The target was the MPN domain of the UPF0758 protein Daud_1467 from Desulforudis audaxviator.

Target sequence: TVRTPEEAAGLVMEEMRYFDREHFWALVLNTKNRVLAVEKVSVGTLNSSSVHPRELFKNAIRRSAAALILVHNHPSGDPAPSPQDIELTQRLFEAGEIVGIKVLDHIIIGDNKFTSLKLEGLF

Starting minibinder sequence: SNRAFARMVLEDLAELFDEEGFSDAEIERWFGIGEENPDPAYLEIFRELKELKRERRARKRRQ

Predicted starting complex, target first:
């Protein structure tokens, strides 16, 4: 199960920390916080046009997801969120409240470091 | 504010449920509508989804 930001980051750190572009993934969780799937959503600069709620939630609905944890890497190695990262997270959280699939967190992966936007109070 | 965004999400959701073949009963179960203490927010979302579904069907019948 995945119950903490550390556990979520740990699942993806070794793969994502080395990517030379931004990769956005979603951890698809059931009601018991077990990871049902890791969805590879997009590659490249993140914004609302590259990570669209419709496509994200279509796959989540198909898998009967109860919740999602969003993850993406910063190739720079610095996991500090950009304003665009924060805005995207807020929009996806709002969409999840409508869809009935809770967005629990957004984890940004840097070079053996991560930021949890939920722990930072950013959404 | 985010009223326009929320409406866009609701319309997309209605289409996604239709594409995936969800019946009204399946959507009710998705949001827990038939349970003893359904979440009021989900009751409103379900009502909006039914309205959107009726509007889409009415538009198709006019063709």
């Amino acid at each position: 199960t995945v119950r903490t930001p550390e556990e979520a980051a740990g699942l993806v750190m070794e793969e994502m920390r080395y990517f030379d572009r931004e990769h956005f993934w979603a951890l698809v969780l059931n009601t018991k916080n077990r990871v049902l799937a890791v969805e590879k959503v997009s590659v490249g600069t993140l914004n609302s046009s590259s990570v669209h709620p419709r496509e994200l939630f279509k796959n989540a609905i198909r898998r009967s997801a109860a919740a999602l944890i969003l993850v993406h890497n910063h190739p720079s190695g610095d996991p500090a969120p950009s304003p665009q990262d924060i805005e995207l997270t807020q929009r996806l959280f709002e969409a999840g409240e409508i869809v009935g699939i809770k967005v629990l967190d957004h984890i940004i992966i840097g070079d053996n470091k991560f930021t949890s936007l939920k722990l930072e109070g950013l959404f | 504010s985010n009223r326009a965004f929320a409406r866009m999400v609701l319309e997309d959701l209605a289409e996604l449920f239709d594409e995936e073949g969800f019946s009204d009963a399946e959507i009710e179960r998705w949001f827990g509508i038939g349970e003893e203490n359904p979440d009021p927010a989900y009751l409103e979302i379900f009502r909006e989804l039914k309205e959107l579904k009726r509007e889409r069907r009415a538009r198709k019948r006019r063709q």

All structures and binding outcomes described here were computed predictions, and none was measured experimentally.

The first candidate carried the binder replacements Ala6Lys/Asp12Ile/Leu52His. In helix 1, Ala6 had grazed target Ile98 and Asp12 had rested against target Arg54, while Leu52 in helix 3 had no consistent contact. The replacements appeared to leave predicted affinity higher, and this candidate became the parent. Lys6 now lay against target Ile98 and Ile12 against target Arg54, with His52 still off the interface. Binder Leu16 exchanged target Arg54 for Ile61, and binder Glu15 lost its packing against Arg54 but kept the salt bridge. Added nonpolar contact at positions 6 and 12 may explain the gain, although neither was tested alone.

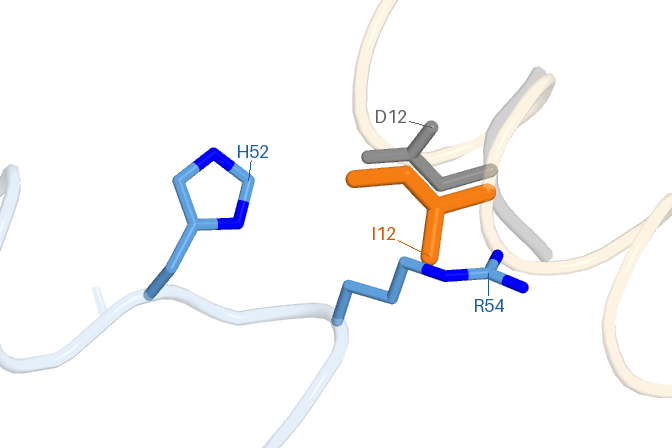
Asp12Ile is shown near target His52 and Arg54, with the old side chain in gray, the new one in orange and target residues in blue. Each close-up shows one of several predicted models, with close polar atoms joined by dashes; only those that persist from model to model count as bonds in the text.

Glu19Leu/Phe31Val/Tyr42Phe altered a residue in each binder helix. Glu19 had formed a salt bridge with target Arg54, while Phe31 and Tyr42 had touched target Val99 and Gly100, respectively. With these replacements in place, the target was predicted to be engaged far worse than by the parent, which was retained. No reliable binding arrangement emerged. Losing a charge pair and shrinking the cover over target Val99 were both plausible causes.

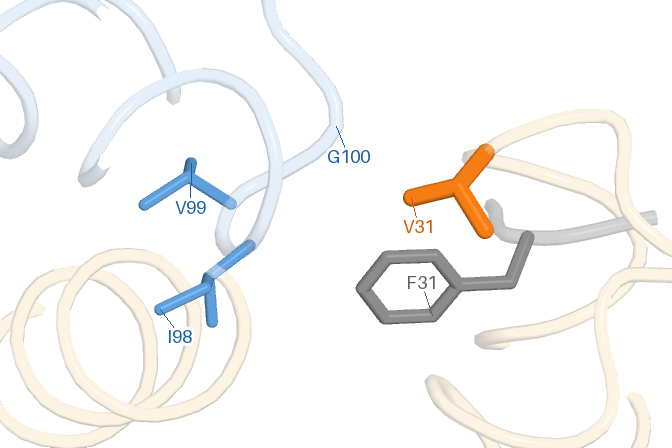
Phe31Val is laid onto the parent's pose beside target Ile98, Val99 and Gly100.

The next candidate was Glu20Thr/Phe22Tyr/Ile45Phe. Glu20 in helix 1 had paired with target Arg62, loop residue Phe22 had met target Ile61, and Ile45 in helix 3 had met target Ile98. The modelled hold on the target loosened greatly, and the candidate was dropped. Its position on the target was uncertain. Threonine could not preserve the salt bridge, and the two larger side chains may have crowded the target's isoleucines.

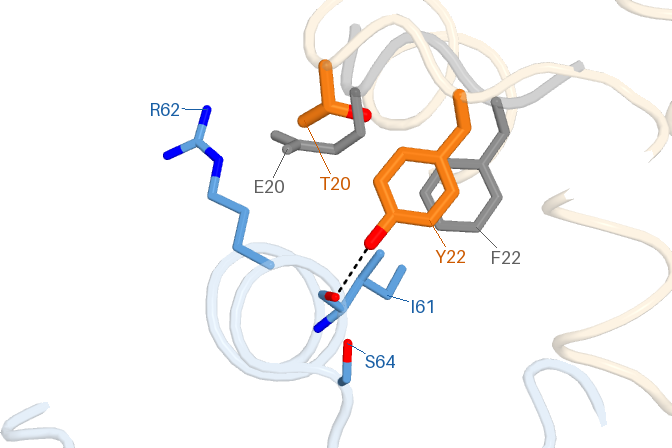
Glu20Thr/Phe22Tyr is shown with target Ile61, Arg62 and Ser64.

Phe5Ile/Leu13Val/Trp30Phe made three hydrophobic side chains smaller. In helix 1, Phe5 had touched target Arg91 and Ala95, and Leu13 target Ile98 and Val99. Trp30 in helix 2 had lain against target Ile61, Ser64 and Ile101 while hydrogen bonding to the Val99 backbone. The candidate was predicted to rank far below the parent as a binder and was discarded. It could not be placed reliably, perhaps because hydrophobic bulk was removed together with the indole hydrogen bond donor.

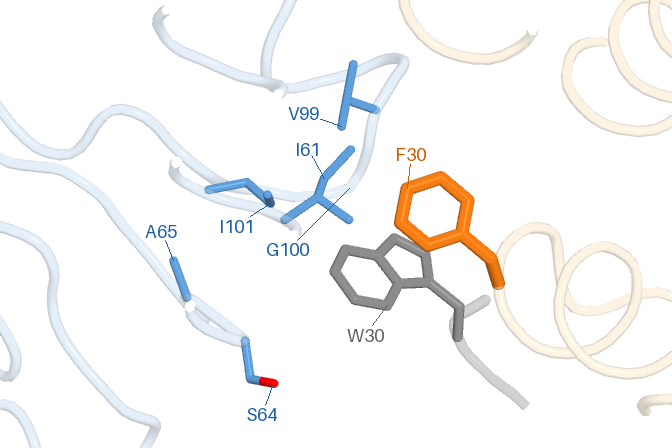
Trp30Phe is shown with target Ile61, Ser64, Val99 and Ile101.

Val9Lys/Ile12Glu/Glu15Arg changed the charges along helix 1. Val9 had contacted target Ala95 and Ile98, whereas Ile12 had leaned on target Arg54 and Glu15 had formed a salt bridge with it. The replacements rendered the binder far less potent in predicted binding and were not kept. No dependable complex was obtained. Lys9 would probably have put a charge on a nonpolar patch, and Arg15 could have repelled target Arg54.

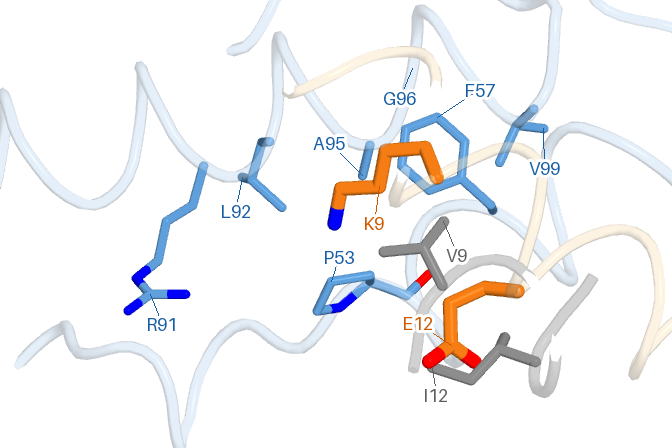
Val9Lys/Ile12Glu is laid onto the parent's pose near target Pro53, Phe57, Ala95 and Val99.

Ile12Val/Phe31Glu replaced the binder residues lying against target Arg54 and Val99, respectively. The pair seemed to leave predicted affinity much lower, so the parent stood. The new contacts could not be assigned. Valine removed only a little bulk, making a carboxylate beside hydrophobic target Val99 the likelier cause, although the effects were not separated.

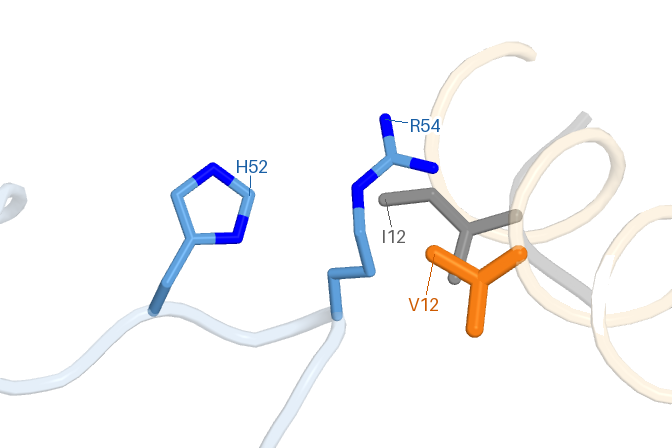
Ile12Val is shown with target His52 and Arg54.

Ser1Met/Phe5Tyr modified the amino-terminal end of the binder, where Ser1 had made no lasting contact and Phe5 had touched target Arg91 and Ala95. With this pair in place, the target was predicted to be engaged better than by the parent. The candidate became the new parent, adding both replacements to Ala6Lys/Asp12Ile/Leu52His. Met1 reached target Glu94 and Ile98, and Tyr5 lay against target Arg91 and hydrogen bonded to its backbone. The flexible nonpolar methionine, the tyrosine hydroxyl or both could have secured this end of helix 1.

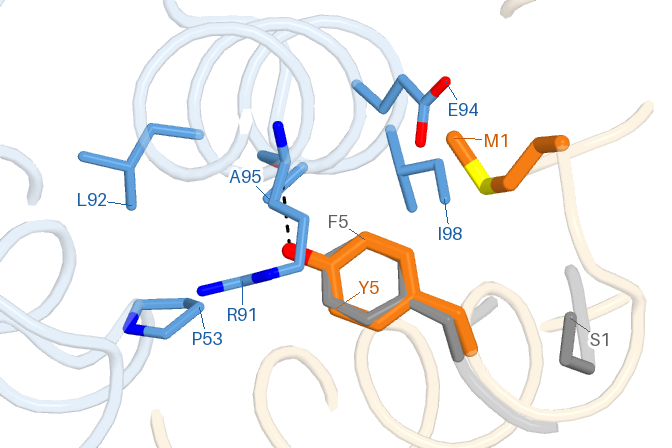
Ser1Met/Phe5Tyr is shown with target Arg91, Glu94, Ala95 and Ile98.

Tyr5Phe/Leu13Ala/Phe31Tyr followed. Tyr5 had bonded to the backbone of target Arg91, Leu13 had touched target Ile98 and Val99, and Phe31 had also covered Val99. The computed hold on the target was essentially unchanged, and the parent was kept. Phe5 met target Arg91 without the hydrogen bond, and Ala13 only brushed target Val99. Tyr31, however, bonded to the backbone of target Ile98 and Val99 and rested on Val99 and Gly100, which may have offset those losses.

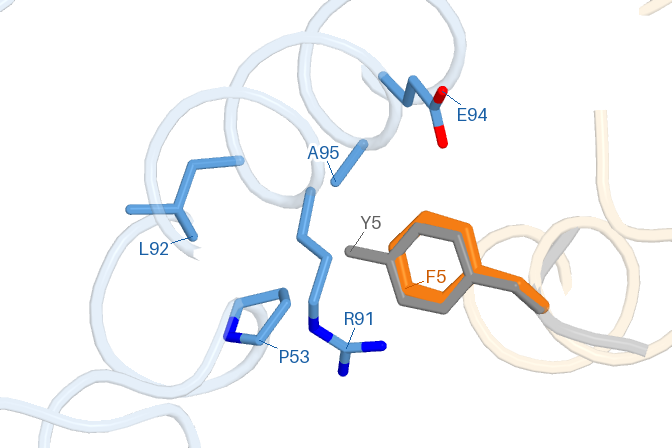
Tyr5Phe is shown with target Pro53, Arg91, Glu94 and Ala95.

Leu13Ala/Trp30Phe/Phe31Tyr changed three binder residues around target Val99, which Leu13 and Phe31 had touched and whose backbone had accepted a hydrogen bond from Trp30. The candidate was expected to rank below the parent as a binder and was set aside. Ala13 and Tyr31 behaved as in the preceding candidate, and binder Phe17 gained contact with target Ile61. Phe30 lay against target Ile61, Ser64, Gly100 and Ile101 but formed no hydrogen bond. Since the other two replacements had been tolerated alongside Tyr5Phe, the missing indole was the probable cost.

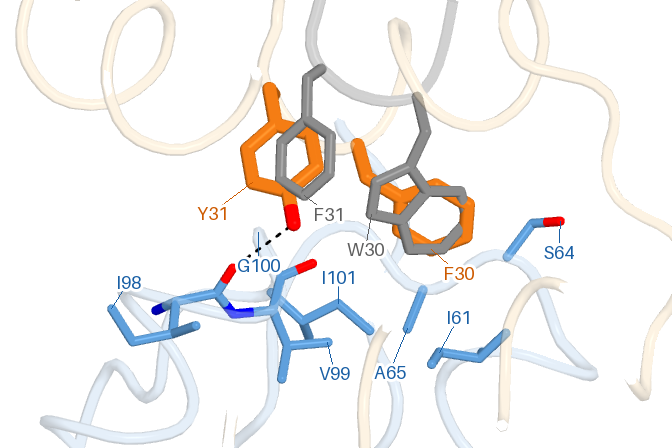
Trp30Phe/Phe31Tyr is shown with target Ile61, Ser64 and Ile98 through Ile101.

Tyr5Phe/Trp30Phe placed phenylalanine at the binder positions that had hydrogen bonded to the backbone of target Arg91 and Val99. It rendered the binder much less potent in predicted binding and was not adopted. No well-defined binding mode remained. Each replacement had allowed a defined complex in a candidate containing Tyr31, suggesting that losing both donors with no substitute was especially damaging.

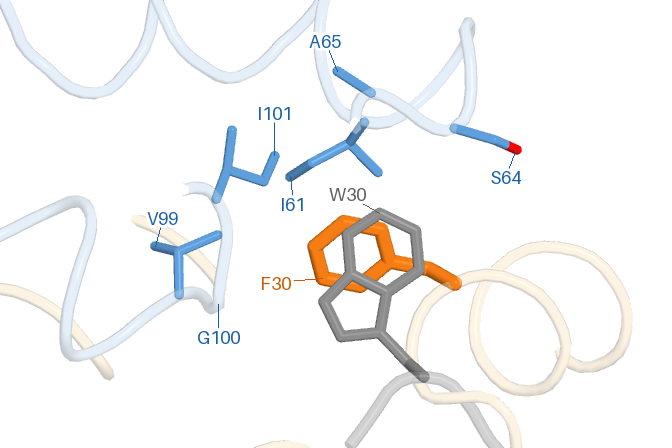
Trp30Phe is shown among target Ile61, Ser64, Ala65, Val99 and Ile101.

Tyr5Phe/Trp30Phe/Ile33Val combined the same pair with a replacement at binder Ile33, a loop residue without persistent target contact. Predicted affinity again appeared far lower than that of the parent, which stayed in place. The binder's placement was unresolved, and trimming the loop side chain apparently did not compensate for the changed aromatic residues.

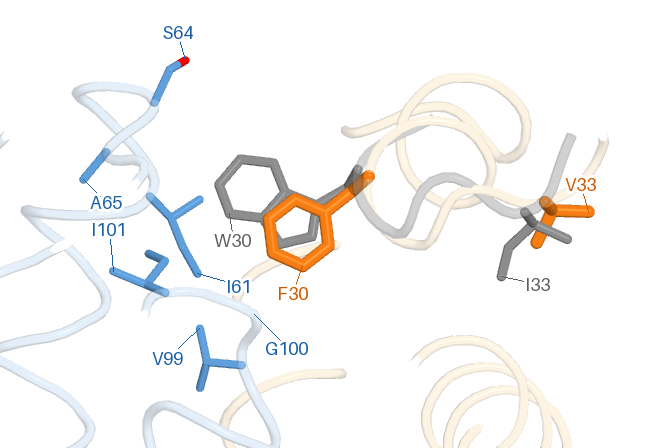
Trp30Phe/Ile33Val is laid onto the parent's pose near target Ile61, Ser64, Val99 and Ile101.

In Leu13Ala/Glu20Lys/Phe31Val, the outgoing Leu13 and Phe31 had both covered target Val99, and Glu20 had paired with target Arg62. The target was predicted to be engaged far more weakly than by the parent, and the candidate was dropped. No trustworthy contacts could be read. Lys20 may have been repelled by target Arg62, and Val31 lacked the hydroxyl through which tyrosine had seemingly made up for Ala13.

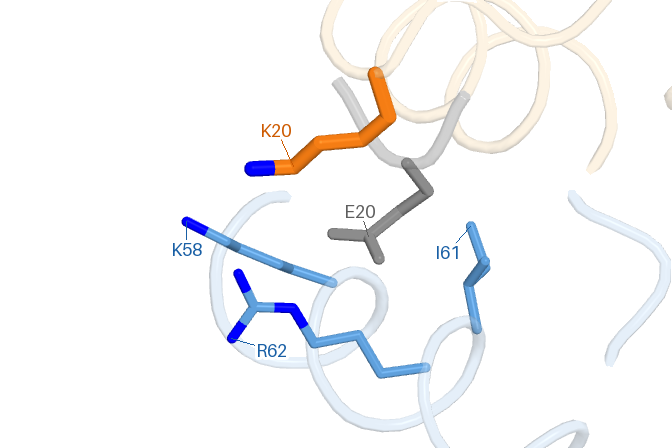
Glu20Lys is laid onto the parent's pose beside target Lys58, Ile61 and Arg62.

Val9Phe/Ile12Gln/Trp30Ile involved helices 1 and 2. Val9 had sat against target Ala95 and Ile98, Ile12 against target Arg54, and Trp30 across target Ile61, Ser64 and Ile101, bonded to the Val99 backbone. The modelled hold on the target loosened sharply, and the parent was retained. Without a settled complex the cause was uncertain, but phenylalanine may have overfilled position 9, and Ile30 offered neither a broad ring nor a side-chain donor.

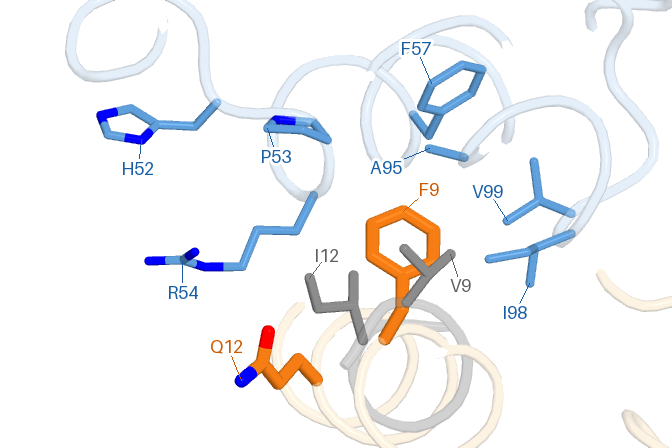
Val9Phe/Ile12Gln is shown with target Arg54, Phe57, Ala95 and Ile98.

Met1Thr/Leu10Glu/Glu20Ala came next. Met1 had touched target Glu94 and Ile98, Leu10 in helix 1 had also met Ile98, and Glu20 had bridged to target Arg62. The candidate was predicted to rank below the parent and was not carried forward. Thr1 and Ala20 made no stable contact, Glu10 only skimmed target Ile98, and binder Leu13 lost touch with that residue too. Thinner nonpolar cover there and the missing salt bridge probably both contributed.

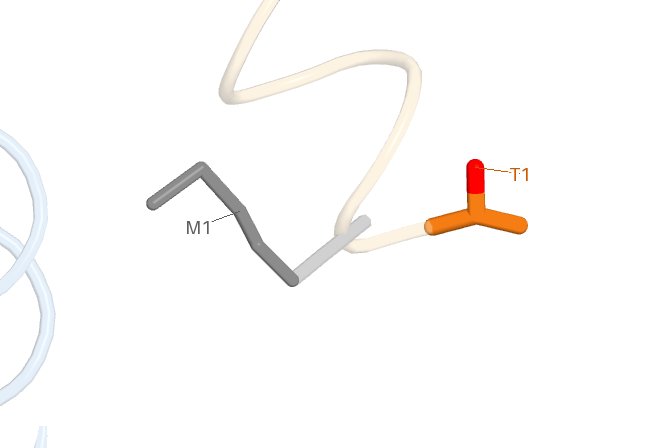
Met1Thr is shown with the parent laid onto the new pose and no target residue close enough to be drawn.

Leu10Ile/Phe31Leu/Ile45Val exchanged hydrophobic residues for others of the same class. Leu10 and Ile45 had contacted target Ile98, and Phe31 target Val99. The replacements rendered the binder far less potent in computed binding and were rejected. No convincing arrangement on the target was found. Hydrophobicity alone seemed insufficient, as altered size and branching could have disturbed either the interface or the packing between the binder's helices.

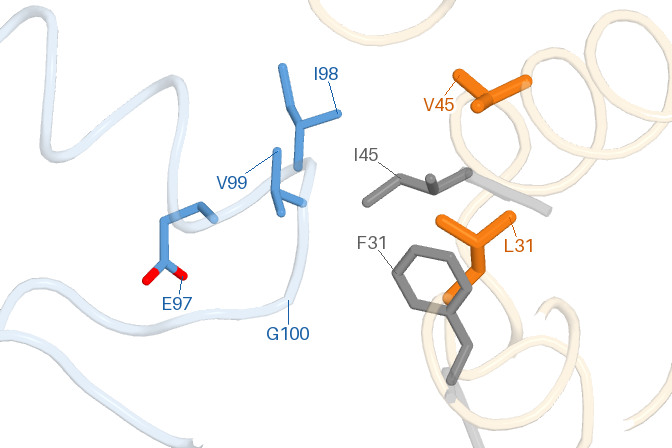
Phe31Leu/Ile45Val is shown with target Glu97, Ile98, Val99 and Gly100.

Tyr5Phe/Trp30Phe/Glu48Ala replaced the binder's donors to the backbone of target Arg91 and Val99, together with Glu48 in helix 3, which had no regular target contact. This seemed to leave predicted affinity far lower, and the parent was kept. The complex was poorly defined, as in the other candidates with this pair, so no separate effect of Ala48 could be discerned.

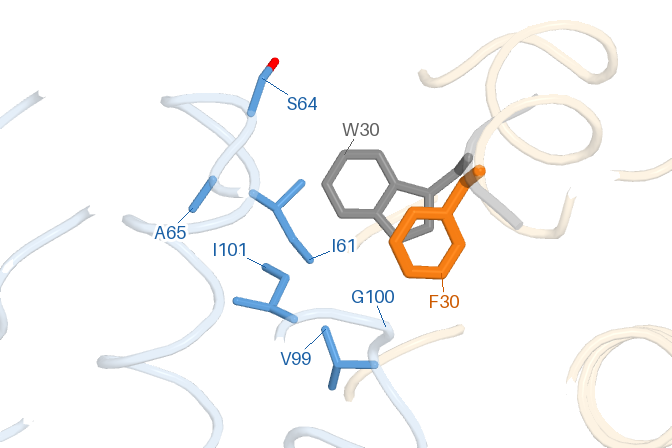
Trp30Phe is laid onto the parent's pose near target Ile61, Ser64, Val99 and Ile101.

The best design overall was Ser1Met/Phe5Tyr/Ala6Lys/Asp12Ile/Leu52His, which had a confidently modelled interface and was predicted to bind far better than the starting design.

Final sequence: MNRAYKRMVLEILAELFDEEGFSDAEIERWFGIGEENPDPAYLEIFRELKEHKRERRARKRRQ

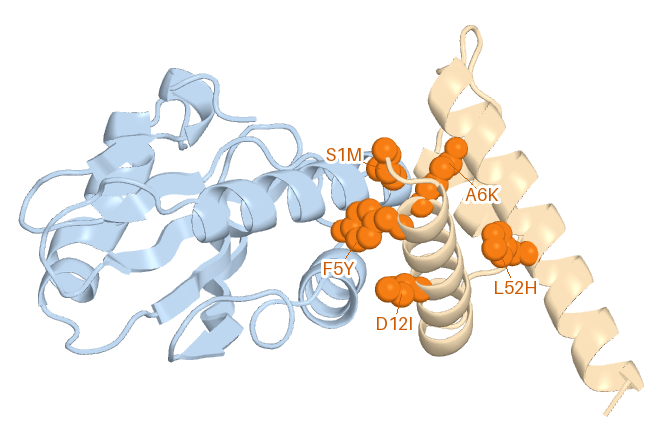
The whole final complex is shown with the target in pale blue, the binder in pale orange and side chains that differ from the start as orange spheres.

The predictions favored a binder that surrounded target Ile98 and Val99 with well-fitted nonpolar groups, supplied by Met1, Val9, Leu10, Leu13, Phe31, Ile45 and probably the aliphatic stem of Lys6. Binder Leu16, Phe22 and Trp30 extended this cover to target Ile61, and binder Tyr42 to target Gly100. Aromatic side chains able to hydrogen bond to the target backbone were preferred at binder positions 5 (tyrosine) and 30 (tryptophan), and position 31 gave a defined complex only as phenylalanine or tyrosine. At the target's basic edge, the favored arrangement set binder Ile12, Glu15 and Glu19 against target Arg54, and binder Glu20 against target Arg62.

Because replacements were made in groups, individual preferences remained inferences. Within that limit, the predictions argued against removing the donors at binder positions 5 and 30 together, placing charges at positions 9, 10 or 31, giving up the ring at 30 or 31, and turning positive side chains toward the target's arginines.